# A nanobody against a DUF4326 domain

A lysine sits at the end of an alanine-rich helix in this DUF4326 domain-containing protein, its long, charged side chain conspicuous among small neighbors. The binder facing it is a nanobody. The structures, and every verdict on binding, come from computation and have not been measured.

Target: MPAAPATAPHRVQLKRIKGWKMPENTVKIDRTTRWGNPFTPAACGSVAAAVANHAAWMKGALAAPDGAVPPSVEEIRGALRGRHLACWCALNGPCHADLMLKIANGR

Starting nanobody: QVQLVETGGGLVQPGGSLRLSCTASGFTFSDEYMTWYRQAPGKQRELVAVISSNGGYTNYTDSVRGRFTISRDNTKNMVYLQMNSLKPEDTAVYYCNVMVELSWGQGTQVTVSS

Here is the predicted structure of the unmutated complex.
């Protein structure tokens, strides 16, 4: 088979339902992994605020709870380039996966 | 390439108002969440406000909620920050940014002093 066709790396929504399986070529980036967003919606007041704080943290503009250091661009590219990124966030709303996809697959 | 140009800063007395503007280019503006950040002397940049791609969602850091309003005009590729009831602690360089961009523009200085 040639390289995986047409499907550019994209977000996948994790689900807790019987029979659901993670698609191939997909990496979980929720808070159980090093790729997670340390800013919770509860602490930030909304999902969108938590995602904005994650972006600020990735840019060096905001310190995370407990002093967590964001993964480097090199680490993100090495692990996540070309992979779908799975998180619990609804696909029609903001998610830190959007920034992580851009970093992983950018030049 | 992404370009973000902040304008509208200045010197204002406590209780005054300013309106910041940000002109964006080099990306599909209407697809992206936009943010305002600020950096006071000797401090890290902090998030001030966020706005969704269509403007339907906004949020603010607690210290500016009720005083600052973020808005956008997708036909002009502009994002704005209306700052009312300004306080000395609002003194900072203000930056706009697209959520997925790692670099920063020059920013615009806001100084609140009597």
């Amino acid at each position: 088979m040639p390289a995986a066709p047409a499907t550019a790396p994209h977000r996948v929504q994790l689900k807790r339902i019987k029979g659901w399986k993670m698609p191939e070529n997909t990496v979980k980036i929720d808070r159980t992994t090093r790729w997670g967003n340390p800013f919770t919606p509860a602490a930030c007041g909304s999902v969108a605020a938590a995602v904005a704080n994650h972006a600020a943290w990735m840019k060096g503009a905001l310190a995370a709870p407990d002093g967590a250091v964001p993964p480097s661009v090199e680490e993100i590219r090495g692990a996540l380039r070309g992979r779908h990124l799975a998180c619990w966030c609804a696909l029609n709303g903001p998610c830190h996966a959007d920034l992580m996809l851009k970093i992983a697959n950018g030049r | 390439q992404v370009q973000l140009v902040e304008t509208g800063g200045g010197l204002v007395q406590p209780g005054g108002s300013l309106r910041l503007s940000c002109t964006a280019s080099g990306f599909t503006f209407s697809d992206e969440y936009m943010t305002w950040y600020r950096q006071a002397p000797g401090k890290q940049r902090e998030l001030v406000a966020v706005i969704s791609s269509n403007g339907g969602y906004t949020n603010y850091t607690d210290s500016v909620r009720g005083r600052f309003t973020i808005s956008r005009d997708n036909t002009k590729n502009m994002v704005y920050l209306q700052m009312n009831s300004l306080k000395p602690e609002d003194t900072a360089v203000y930056y706009c940014n697209v959520m997925v961009e790692l670099s920063w523009g020059q920013g615009t200085q806001v100084t609140v002093s009597s």

Numbering runs sequentially along each chain, without antibody conventions. The lysine, target K59, initially hydrogen-bonds to the backbone of the binder's CDR3 loop, while binder framework residues cover target A52, A56 and A61. Each mutant is compared with the reference, the best design up to that point.

## Y33Q, Y57L and V100T

Binder Y33 in CDR1 rests on target P94, Y57 in CDR2 hydrogen-bonds to target S46 and the A49 backbone, and V100 in CDR3 touches target D98, L99 and K102. Introducing Y33Q, Y57L and V100T decreases predicted affinity, so the starting design remains the reference. The mutant has no reliable pose, and the loss cannot be assigned to one replacement.

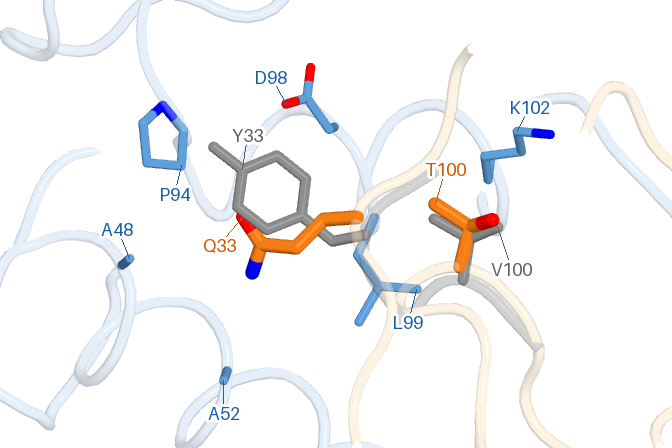
V100T and Y33Q near target P94, D98, L99 and K102, with old side chains gray, new ones orange and target residues blue. Here and below, any dashes link polar atoms that lie close in one sampled model; some don't hold up in repeat predictions, and the text doesn't count them.

## Y57H and M99L

Y57H replaces the tyrosine lying against target S46 and A48, and M99L the CDR3 methionine covering target V51 and A52. Relative to the reference, this mutant is predicted to bind better, and it takes over that role. H57 makes no lasting contact, while binder L99 keeps the hydrophobic packing but loses a backbone bond to K59. New backbone bonds, from binder R45 to target A61 and binder V100 to target K102, suggest a better seating, though neither replacement is isolated.

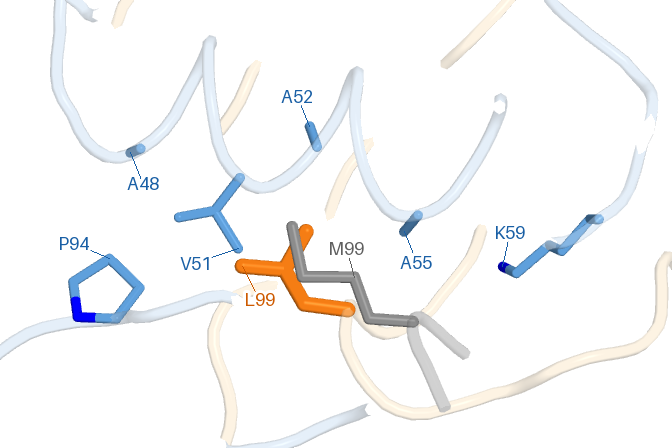
M99L beside target V51, A52 and K59.

## V100T

Binder V100 now packs against target D98 and K102, its backbone bonding to the latter. Against the reference, V100T is predicted to be much stronger, and it is carried forward. Threonine keeps the packing, and binder Y37 gains contact with target A52, although the backbone bond and a salt bridge from binder E101 to K102 disappear. The contacts hardly explain so large a gain. Plausibly, a hydroxyl suits these charged neighbors better than a methyl, while preserving valine's shape.

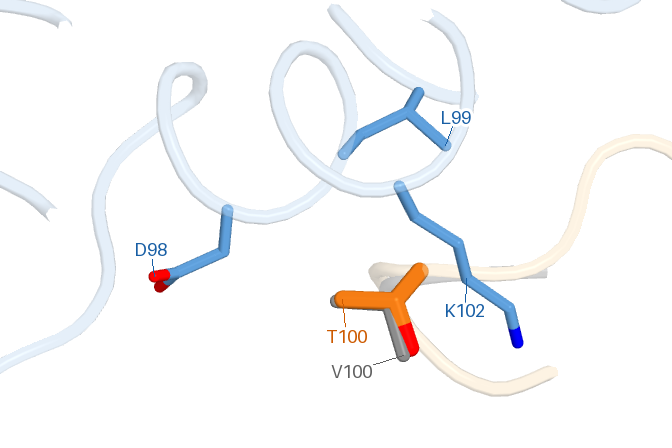
V100T among target D98, L99 and K102.

## H57D

Binder H57 has no persistent partner on the target. Versus the reference, H57D is predicted to bind about equally well, and histidine stays. Aspartate also finds no partner, which probably explains the tolerance, although binder N97 loses its hydrogen bond to K59.

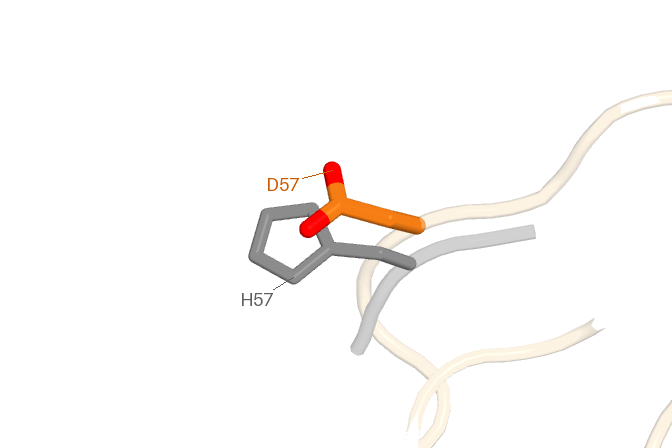
H57D, with no target residue close enough to draw.

## E101D

Binder E101, in CDR3, bonds to target K59 through its backbone. The predicted effect of E101D on binding is neutral, leaving the reference unchanged. The bond survives, and the backbone of binder V98 gains another to K59. A main-chain interaction presumably cares little whether the acidic side chain is one carbon shorter.

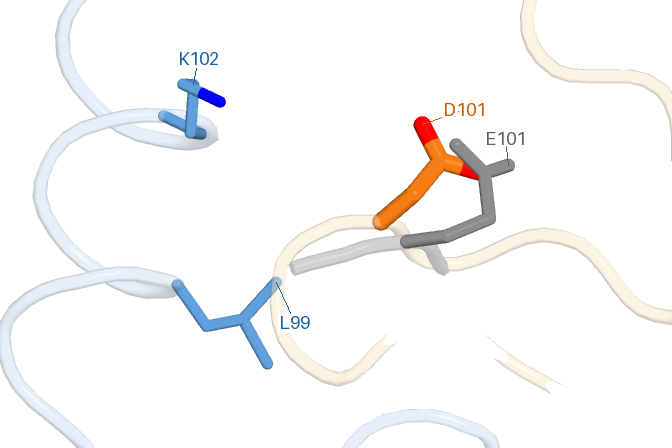
E101D near target L99 and K102.

## T35L and T100A

Binder T35, in CDR1, grazes target A52, while T100 lies against target D98 and K102. The T35L/T100A mutant is expected to bind far less avidly than the reference and is dropped. Leucine packs against A52, but alanine retains only D98, and the bond from binder N97 to K59 disappears. Added bulk at 35, the missing threonine, or both could be responsible.

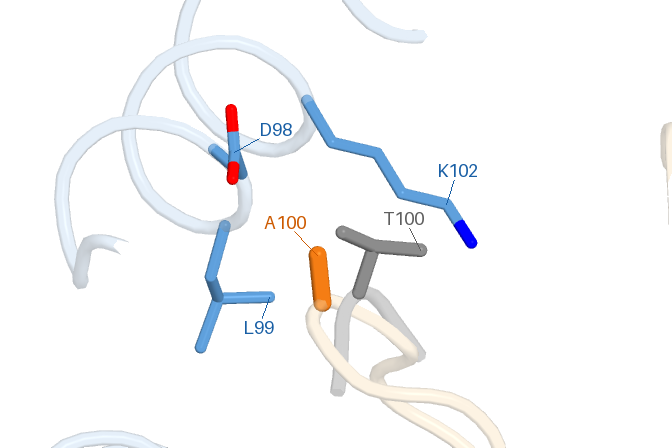
T100A beside target D98, L99 and K102.

## T100Y and L102W

T100Y changes the residue beside target D98 and K102, and L102W the CDR3 leucine nestled against target M58, L99 and I103. Introducing both sharply decreases predicted affinity, and the reference stands. No dependable pose emerges. Large aromatic rings may simply not fit where compact side chains lay against the target's helices.

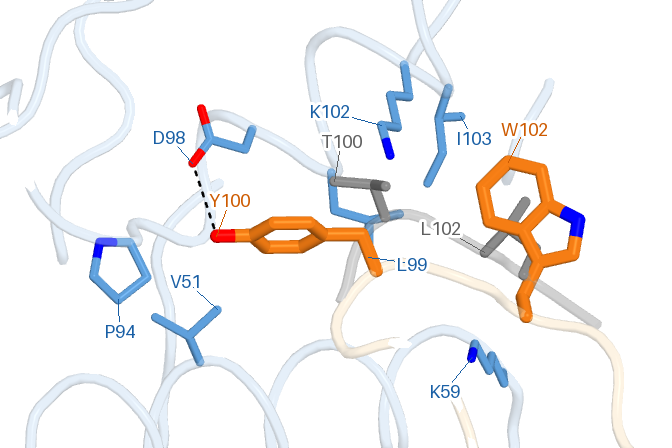
L102W and T100Y near target D98, L99, K102 and I103.

## Y33T, L99E and E101T

Binder Y33 covers target A48 and P94, binder L99 covers target V51 and A52, and E101 makes its backbone bond to K59. Relative to the reference, the Y33T/L99E/E101T mutant is predicted to bind far worse and is set aside. T101 keeps the bond, but T33 loses steady contact and E99 only brushes the helix. Removing a ring and putting a charge on a nonpolar patch are both plausible costs.

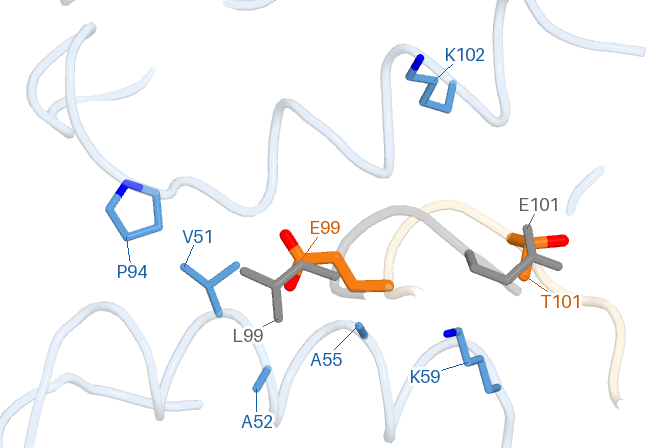
L99E and E101T near target V51, A52, K59 and K102.

## L99F, E101D and S103H

These CDR3 replacements affect binder L99, on target V51 and A52, E101, backbone-bonded to K59, and S103, which skims that lysine. Against the reference, the mutant is predicted to be much weaker and is not kept. Yet F99 reaches target A48 and P94 as well, binder E32 gains a salt bridge to target K102, and D101 and H103 behave like their predecessors. Binder V50 loses target A48, but the contacts leave the drop largely unexplained. Since E101D alone is neutral, suspicion falls on the rings.

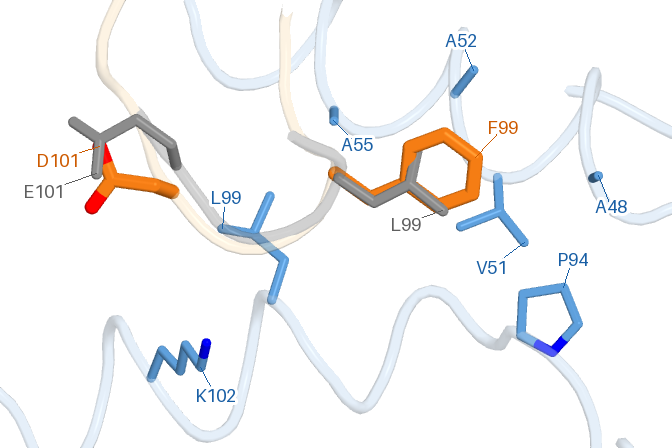
L99F and E101D near target A48, V51, A52, P94 and K102.

## V50P

Binder V50, at the start of CDR2, packs against target A48. Versus the reference, V50P is predicted to bind far worse, so valine stays. The model finds no convincing pose. Proline lacks an amide hydrogen and restricts the backbone, so it may distort the strand supporting this face of the nanobody.

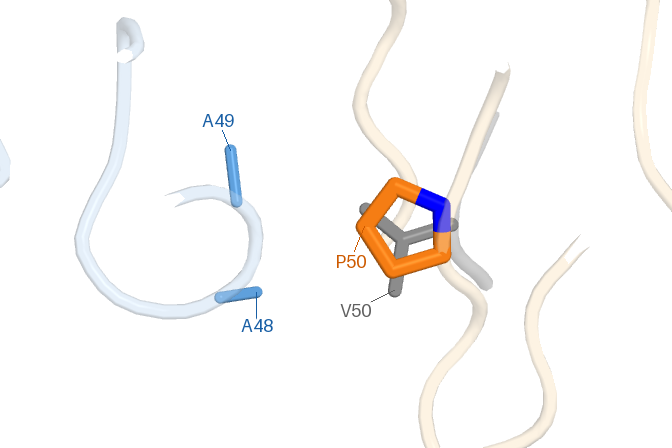
V50P beside target A48 and A49.

## L99V

Binder L99 rests on target V51 and A52. The predicted effect of L99V is strongly detrimental, and the reference is retained. Valine touches the same residues, so the contacts alone give no reason. Being shorter and branched next to the backbone, it probably fills the space less well.

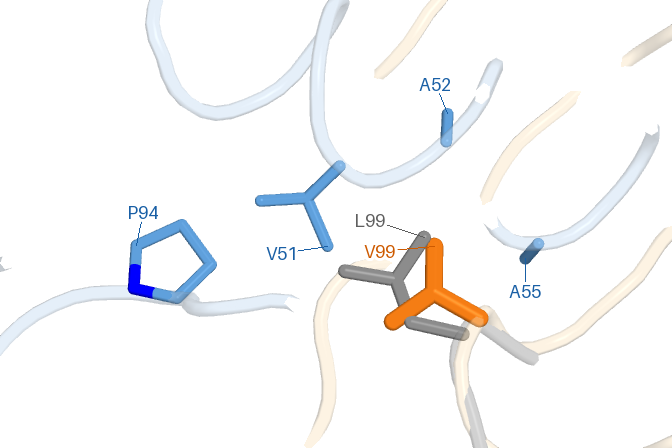
L99V facing target V51, A52, A55 and P94.

## D31T, T35V and E101D

In the binder's CDR1, D31 has no regular target contact and T35 just reaches target A52, while E101 in CDR3 bonds to K59. The D31T/T35V/E101D mutant is predicted to bind more avidly and becomes the reference. T31 remains free and D101 keeps the backbone bond, while V35 now packs against A52. Exchanging a hydroxyl for a methyl beside an alanine is an attractive explanation, though it is not tested alone.

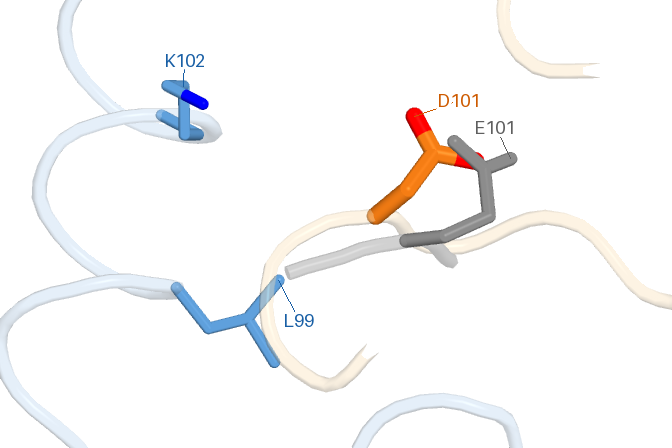
E101D near target L99 and K102.

## V35F and S103Y

Binder V35 sits against target A52, and S103 lightly touches K59. Introducing V35F and S103Y greatly decreases predicted affinity, and neither is adopted. Both new residues keep those partners, but in CDR3, L99 loses target A52, T100 loses target D98, and D101 loses its bond to K59. The added bulk appears to displace the loop.

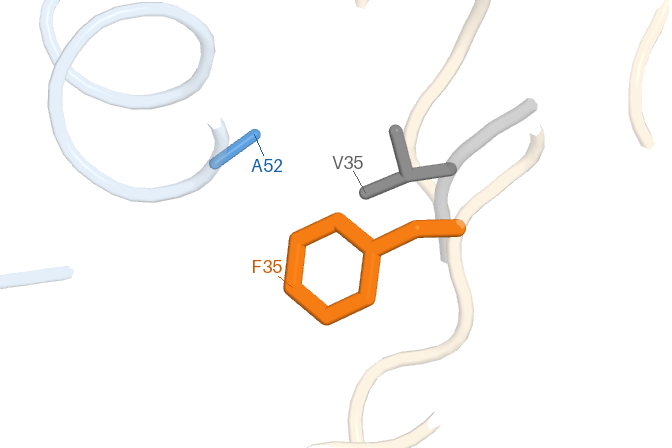
V35F against target A52.

## T100D and L102E

Binder T100 contacts target D98, and L102 occupies the patch formed by target M58, L99 and I103. Relative to the reference, T100D with L102E is expected to bind far worse and is discarded. No trustworthy pose results. One new carboxylate would face another on D98, and the second would meet hydrophobic side chains, so either could be costly.

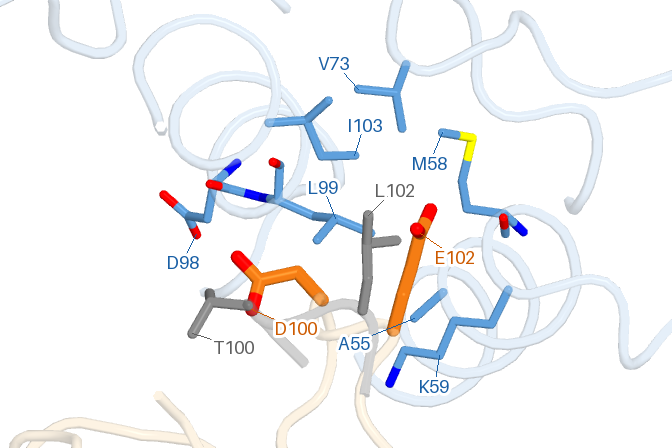
L102E and T100D, laid onto the earlier design's pose, near target M58, D98, L99 and I103.

## G56N, H57Y and T100V

Binder G56 and H57, in CDR2, make no sustained target contact, while T100 touches target D98. Against the reference, G56N/H57Y/T100V is predicted to be much weaker and goes no further. N56 stays free, Y57 regains target S46, and V100 adds target L99 and a backbone bond to K102. However, binder V35 loses A52 and binder N97 loses K59. The result agrees with the earlier preference for threonine at 100, although the other replacements may contribute.

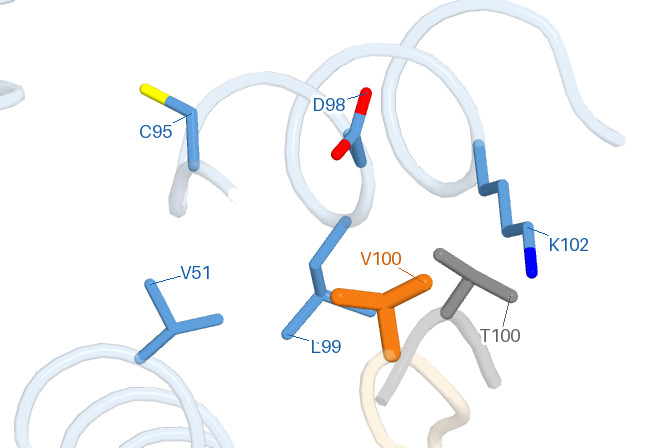
T100V among target D98, L99 and K102.

## N97S and L99M

Binder N97, in CDR3, hydrogen-bonds to target K59, and binder L99 covers target V51 and A52. Versus the reference, N97S with L99M is predicted to bind better, and both are kept. Serine preserves the bond, the restored methionine extends to target A48, and the backbone of binder S103 gains a bond to K59. A flexible methionine and a smaller neighbor for the lysine may help the loop settle, but their contributions cannot be separated.

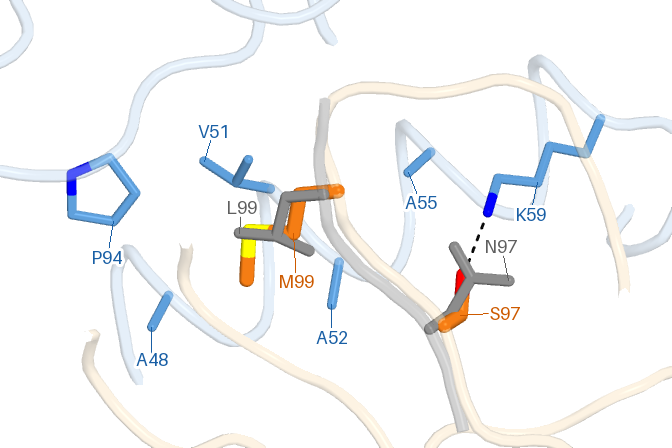
L99M and N97S near target A48, V51, A52 and K59.

## What the target asks of a binder

That last mutant is the best overall, with a confidently modelled interface and far better predicted binding than the start. It carries D31T, T35V, Y57H, N97S, V100T and E101D.

Final nanobody: QVQLVETGGGLVQPGGSLRLSCTASGFTFSTEYMVWYRQAPGKQRELVAVISSNGGHTNYTDSVRGRFTISRDNTKNMVYLQMNSLKPEDTAVYYCSVMTDLSWGQGTQVTVSS

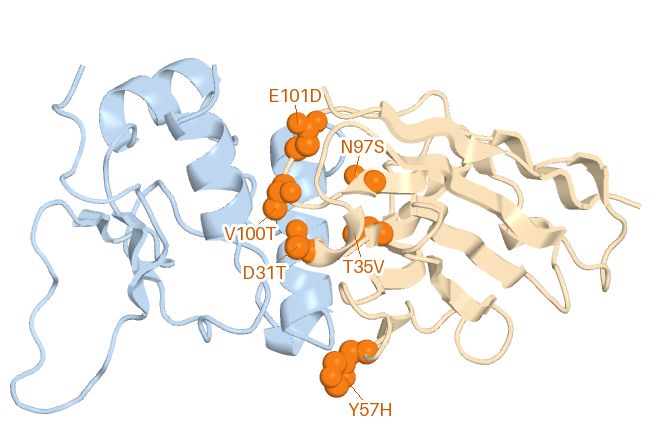
The final complex, with the target pale blue, the binder pale orange and side chains that differ from the start as orange spheres.

The predictions favor a CDR3 that surrounds target K59 with hydrogen bonds, from binder S97 and the backbones of V98, D101 and S103. They favor nonpolar cover for the alanine-rich helix: methionine or leucine at binder 99, a compact valine at 35, and the retained Y33, Y37, L47 and W104. Binder Q44 and R45 hold the adjoining target loop, and E32 pairs with target K102.

Threonine at binder 100, beside target D98, is the best-supported gain, while leucine at 102 matches the hydrophobic patch at target M58, L99 and I103. Position 57 accepts histidine or aspartate, and 101 either acid.

The clearest things to avoid are proline at binder 50 and valine at 99. Evidence from combined replacements also argues against bulky residues at 35 and 103, and against rings or acids at 99, 100 and 102. On this surface, extra contacts do not by themselves bring better predicted binding.